User: The target is a YbaK/prolyl-tRNA synthetase domain protein from Alphaproteobacteria.

Target sequence: MDASSAFKDSLPTTPEAIMAVLKRLDISFSTHHHPPLRTVEDSKQFRDGMNGAHIKNLYMRDRKKKNFLVVADEDRTIDMKTLNGRIGCDRLSFGSADRLFEMLGVRPGAVSPLTLINDPDQAVRLVIDAKILQGGMIYVHPLVNDVTLGMSPDGLRRFFQHTGHDPMVLDFDSKGTTLEQS

Starting minibinder: MKEYFKKMSDDEFLEKIANGAIYIFDENGKQKEDMETVLKIFKDLKENGEPDFPVYVRVFRNGKYTKIKPKNQ

This is the structural model for those sequences.
């Protein structure tokens, strides 16, 4: 099963359910339909009407089995080998597709900040690129990768308040000062 | 496929693992999760077009999947 709407009924939270949560929280969003997007390259082909920040999402685990969702601007260069030092965690590895489904209720390619709806105990630490929160609209997947929602940074913050996640905000534009990057 | 990998940086490869465009698994179907291990496999893919490690590599590209078998398979 892939991350598209073709398999949405296999998800613990459907796209319709997460959109209903957003409406209940009075969070405004736009809705955009497109073919399934699996890479940043694919995503860049379907940008009409979606002016704002597009993001990439990394589900990772450290050696002590702590879980992280790292959310960054899609054009951000992230040094994956040293990211653990920036976060203050142990050596990072990928969370497997099976672990991703267990922890965040989605398949690879549909990870987004909205997947935190499936983490009621805050077992996943949210790490977010400061750049994403400073702009206008942010474009996120509603648990499937053939739909995209546009929402404001304030809407996203209110969503995190609802899920109980306190984001670690990282400034990737920092030149790696001695305290942040050696 | 070798040229596809040669144009890719380490971080780009790791991002494709994370988003499912590239999937590395052993003979039992278990996904390889360790960054050091997957980067060693990436080196083999760039140099030889196939892994020297006992893994399969599934790549999503141009709307389709391609499966790369381990060396000597």
């Amino acid at each position: 099963m892939d991350a598209s709407s073709a398999f949405k009924d296999s998800l613990p939270t459907t796209p319709e359910a997460i959109m209903a949560v957003l409406k209940r929280l009075d969070i405004s969003f736009s809705t955009h339909h497109h073919p399934p997007l699996r890479t940043v390259e694919d995503s860049k082909q379907f940008r009409d009407g979606m002016n704002g920040a597009h993001i990439k999402n990394l589900y990772m685990r450290d050696r002590k089995k702590k879980n992280f969702l790292v959310v960054a601007d899609e054009d951000r260069t992230i040094d994956m080998k040293t990211l653990n030092g920036r976060i203050g965690c142990d050596r990072l590895s990928f969370g497997s597709a099976d672990r991703l489904f267990e922890m965040l209720g989605v398949r690879p390619g549909a990870v987004s900040p909205l997947t935190l709806i499936n983490d009621p105990d805050q077992a996943v630490r949210l790490v977010i690129d400061a750049k994403i929160l400073q702009g206008g609209m942010i474009y996120v997947h509603p648990l499937v990768n053939d739909v995209t929602l546009g929402m404001s940074p304030d809407g996203l913050r209110r969503f995190f308040q609802h899920t109980g996640h306190d984001p670690m905000v990282l400034d990737f534009d920092s030149k790696g000062t001695t305290l942040e990057q050696s | 496929m070798k040229e596809y990998f040669k144009k890719m940086s380490d971080d780009e490869f790791l991002e494709k693992i994370a988003n499912g465009a590239i999937y590395i698994f052993d003979e039992n179907g278990k996904q390889k999760e360790d960054m050091e291990t997957v980067l060693k496999i990436f080196k083999d893919l760039k140099e030889n077009g196939e892994p020297d490690f006992p893994v399969y590599v599934r790549v999503f590209r141009n709307g389709k999947y391609t499966k790369i078998k381990p060396k000597n398979q």

Advisor: All structures and binding effects here are computed rather than measured.

User: Binder L14, in helix 2, rests against target M80 and F94. Would L14I bind less well than the starting template?

Advisor: No, it is predicted to bind about as well, and the template stays. Isoleucine only grazes those residues and a few neighboring contacts disappear, but a similarly sized hydrophobic side chain apparently suffices.

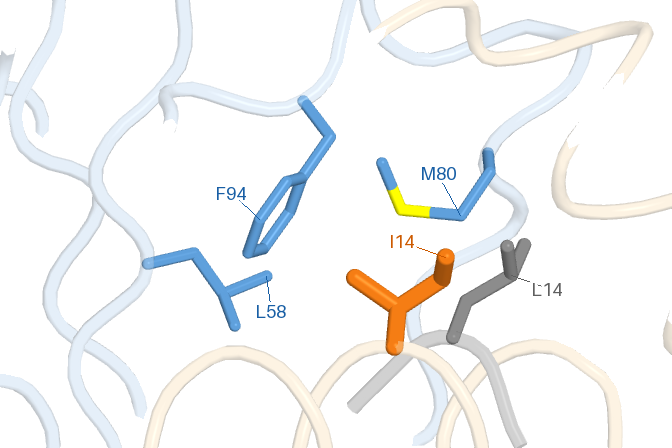
L14I, with the old side chain gray, the new one orange, and target L58, M80 and F94 blue. The close-ups each come from a single predicted structure, whose polar contacts are dashed; the description keeps to bonds found in a majority of the models.

User: Binder A18, also in helix 2, touches target F94. Would A18T bind better or worse?

Advisor: Neither; the prediction is about the same, so alanine stays. Threonine leans on target L58 instead, perhaps offsetting lost polar contacts with target M80 and K81.

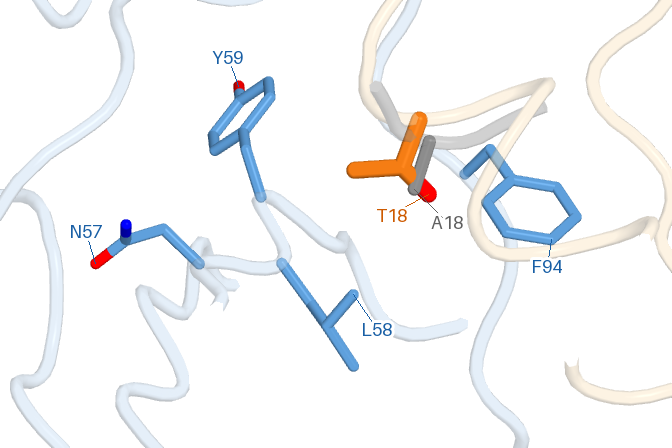
A18T beside target N57, L58, Y59 and F94.

User: Would L14K, replacing the leucine against target M80 and F94, make a stronger or weaker candidate?

Advisor: Far weaker, the predictions suggest, so leucine stays. No reliable bound arrangement emerges, plausibly because burying a charge in this hydrophobic patch is costly.

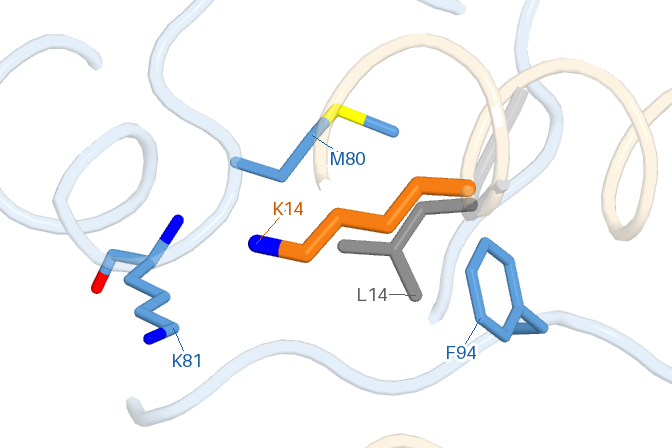
L14K laid onto the template's pose, with target M80, K81 and F94.

User: Binder E36, in helix 3, forms a salt bridge with target R91. Does E36Y strengthen, weaken or preserve binding?

Advisor: Preserves it, by this estimate, and the template is unchanged. Tyrosine lies against R91, so packing may substitute for the charge pair.

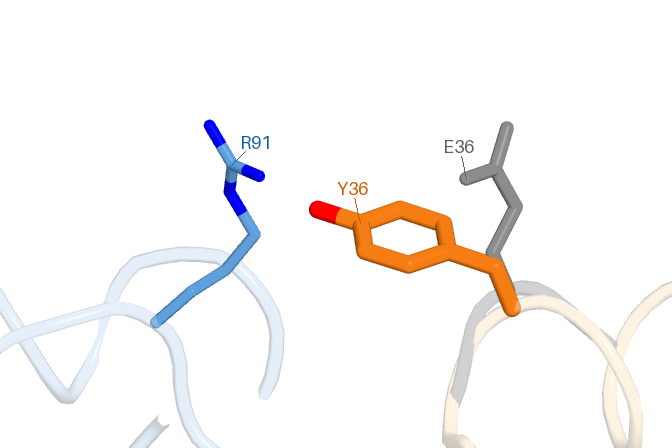
E36Y beside target R91.

User: Binder Y65, in strand 3, hydrogen-bonds to target R38. Does Y65I sacrifice binding strength?

Advisor: No, predicted strength improves greatly, and this design becomes the template. Isoleucine has no lasting target contact. However, the backbone of binder G20 now bonds to R38, and binder D11 and E15 pack against target D79 and M80, respectively. Binder N19 and E33 lose hydrogen bonds. The benefit may be indirect, with removal of the tyrosine letting the binder settle differently.

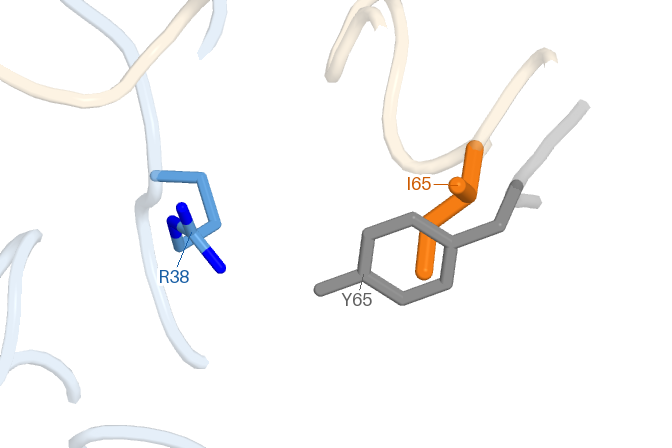
Y65I beside target R38.

User: Back at binder L14, against target M80 and F94, could you tell me whether L14Y improves affinity?

Advisor: No, predicted affinity drops sharply, so leucine stays. Tyrosine reaches both residues, but the binder shifts and its D10 loses a salt bridge to target K81. The ring is probably too bulky here.

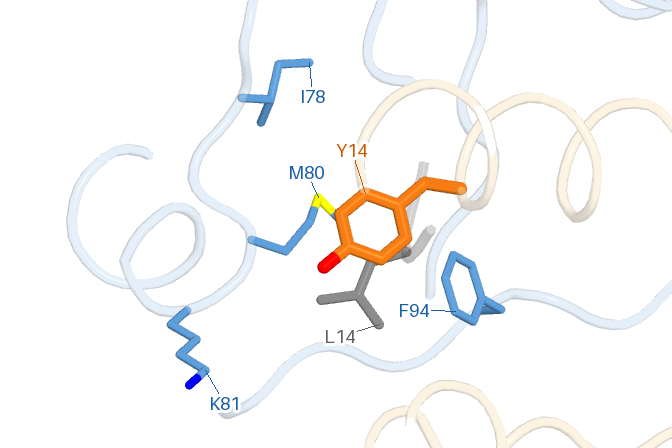
L14Y among target I78, M80, K81 and F94.

User: Binder D11, in helix 2, touches target M80 and the like-charged D79, and hydrogen-bonds to M80's backbone. Would D11M bind less well than the template?

Advisor: Yes, far less well in the prediction, so aspartate stays. Methionine contacts target D79, M80 and K81, but the backbone bond is gone, as are more distant contacts with target R38, T39 and F94. That bond may position the helix well enough to outweigh the charge repulsion.

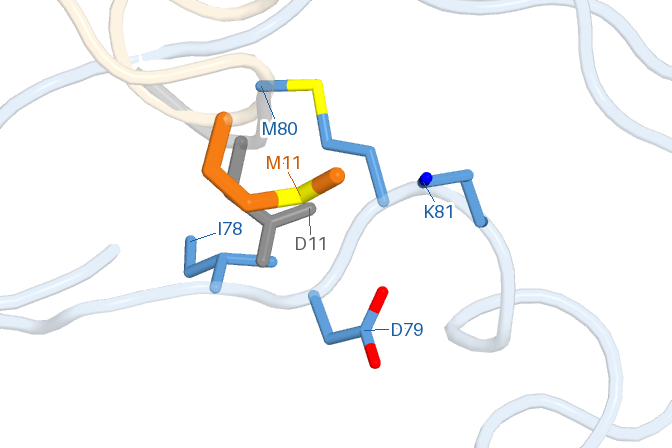
D11M beside target I78, D79, M80 and K81.

User: Binder N19, in helix 2, only brushes target N57, L58 and G109. Would N19M bind better or worse?

Advisor: Better, as modelled, making Y65I+N19M the template. Methionine packs against target K56 and L58, while binder A18 gains a backbone-to-backbone hydrogen bond with target Y59. The longer, nonpolar side chain probably fills space that asparagine leaves open.

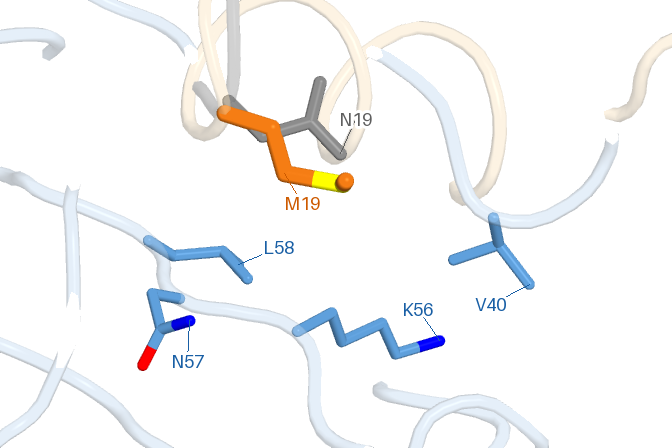
N19M among target V40, K56, N57 and L58.

User: Binder Y23, in strand 1, sits against target P108. Would Y23M be a stronger or weaker candidate?

Advisor: Stronger, the predictions suggest, so the template becomes Y65I+N19M+Y23M. Methionine only skims target R38 and A97, and the contacts do not explain the gain.

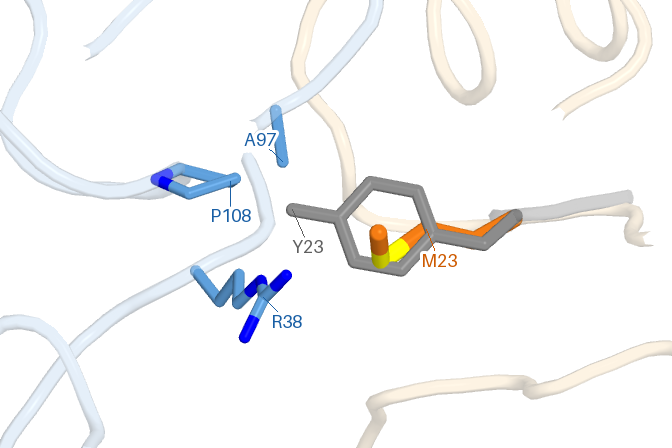
Y23M near target R38, A97 and P108.

User: Binder E15, in helix 2, touches target K56 and M80 and forms a salt bridge with K56. What is your estimate for binding with E15A?

Advisor: Preserved, by this estimate, and the template stays. Alanine has only slight contact with target L58 and M80. New packing elsewhere, against target M60, I78 and F94, may compensate for the salt bridge.

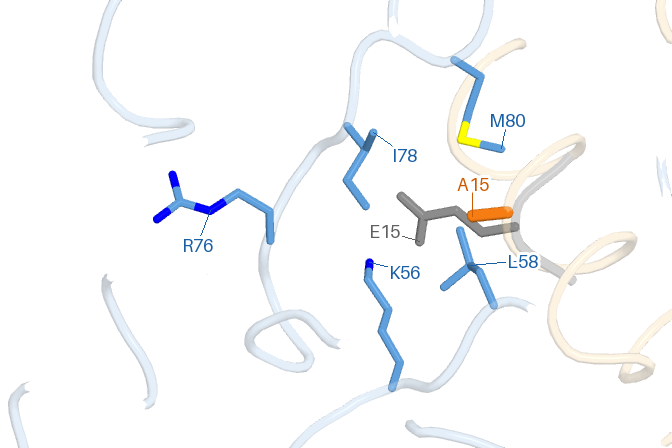
E15A among target K56, L58, R76, I78 and M80.

User: Does E15S, replacing that same partner of target K56, sacrifice binding strength?

Advisor: No, computed strength is preserved, and again the template stays. Serine also just grazes target L58 and M80, while contacts appear elsewhere with target D42, M60 and I78. Both mutations suggest the salt bridge is dispensable.

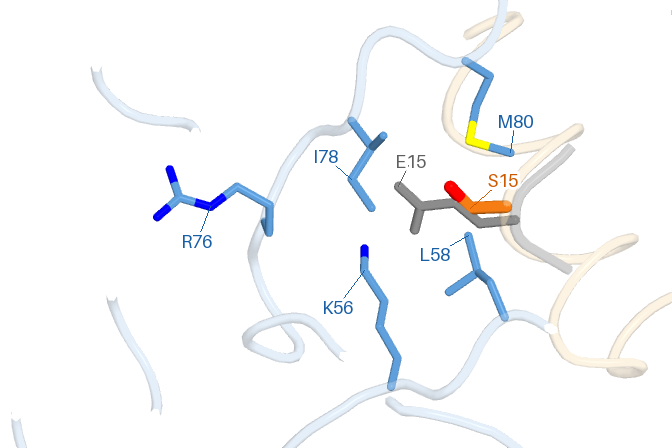
E15S among target K56, L58, R76, I78 and M80.

User: Binder A21, in a loop, lightly contacts target R38 and T39. Does A21V improve affinity?

Advisor: No, predicted affinity is steady, so alanine stays. Valine fits more closely against T39. Elsewhere, contacts gained with target M60 and P108 may balance those lost with target D42 and M80.

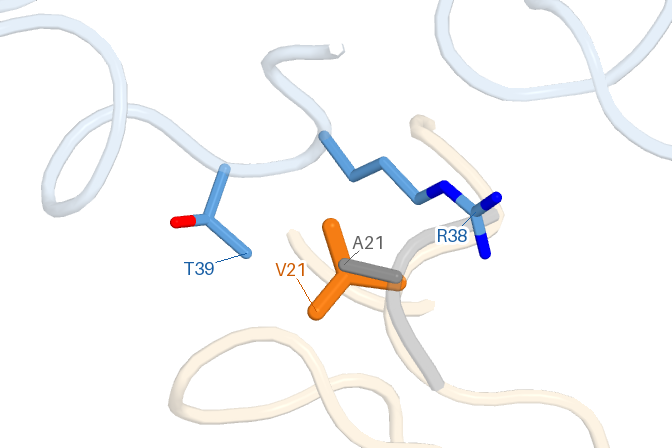
A21V beside target R38 and T39.

User: Binder M35, in helix 3, nestles against target M80, K81, L92 and F94. Would M35F bind less well?

Advisor: No, it is expected to bind about as well, and methionine stays. Phenylalanine trades target K81 for S93 and keeps the other three, suggesting that either large hydrophobic residue can cover this surface.

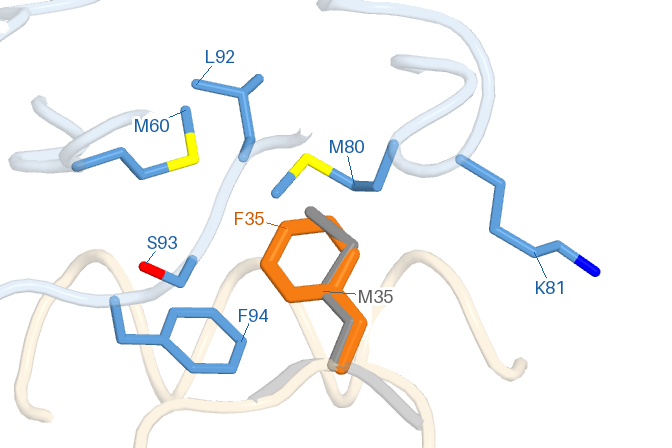
M35F among target M60, M80, K81, L92, S93 and F94.

User: Binder A18 now touches target L58 and F94 and shares a backbone hydrogen bond with target Y59. Would A18S bind better or worse?

Advisor: Worse than the template, as modelled, so alanine stays. Serine keeps both packing contacts but loses the Y59 bond, and binder M35 loses contact with target M80. A hydroxyl may suit these nonpolar surroundings poorly. Threonine's extra methyl could explain why it is tolerated, though that comparison uses the starting template.

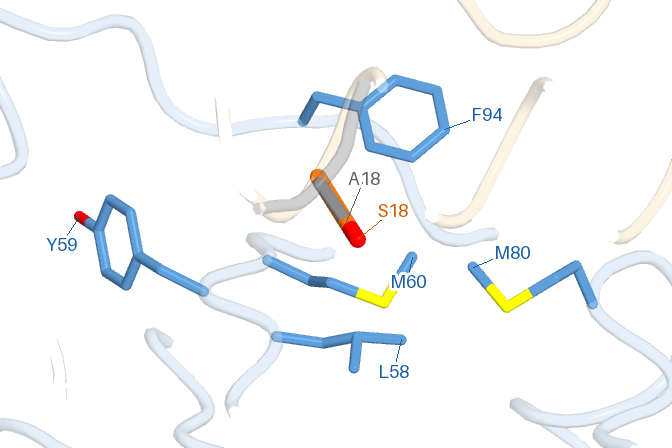
A18S among target L58, Y59, M60, M80 and F94.

User: Binder G20, in the loop after helix 2, hydrogen-bonds through its backbone to target R38. Would G20A be a stronger or weaker candidate?

Advisor: Far weaker, by prediction, so glycine stays. This design cannot be placed on the target with confidence. The turn may need backbone angles that favor glycine, or lack room for a methyl group.

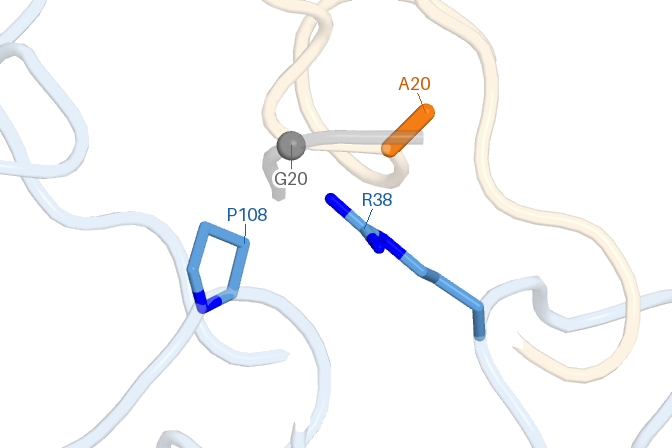
G20A laid onto the template's pose, with target R38 and P108.

User: Which design is best overall?

Advisor: Y65I+N19M+Y23M, which is predicted to bind far better than the start and has a confidently modelled interface.

Final sequence: MKEYFKKMSDDEFLEKIAMGAIMIFDENGKQKEDMETVLKIFKDLKENGEPDFPVYVRVFRNGKITKIKPKNQ

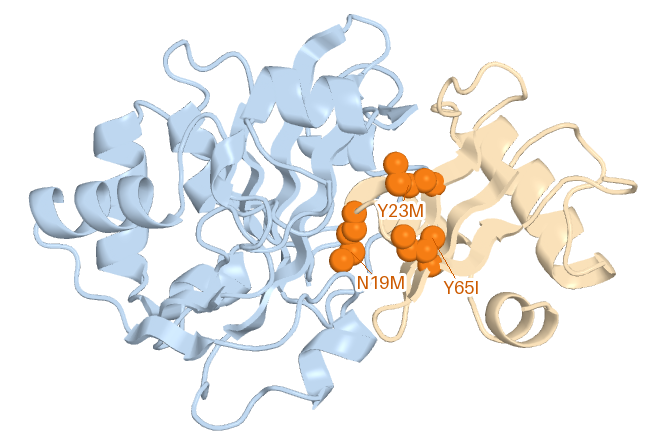
The final complex, with the target pale blue, the binder pale orange, and the side chains changed by Y65I+N19M+Y23M as orange spheres.

User: What does this target want from a binder?

Advisor: The predictions favor well-fitted hydrophobic cover over target L58, M80 and F94. On the binder, that means leucine or isoleucine at 14, alanine at 18, methionine at 19, and methionine or phenylalanine at 35. Hydrogen bonds involving backbone atoms appear to position that surface: binder D11 to target M80, binder A18 to target Y59, and binder G20 to target R38.

They also favor isoleucine at binder position 65 and methionine at 23 over tyrosine, although neither makes much target contact. The salt bridges from binder E15 and E36 each seem optional. The changes to avoid, by these predictions, are lysine's charge or tyrosine's bulk at 14, serine at 18, and giving up the hydrogen-bonding aspartate at 11 or the glycine at 20.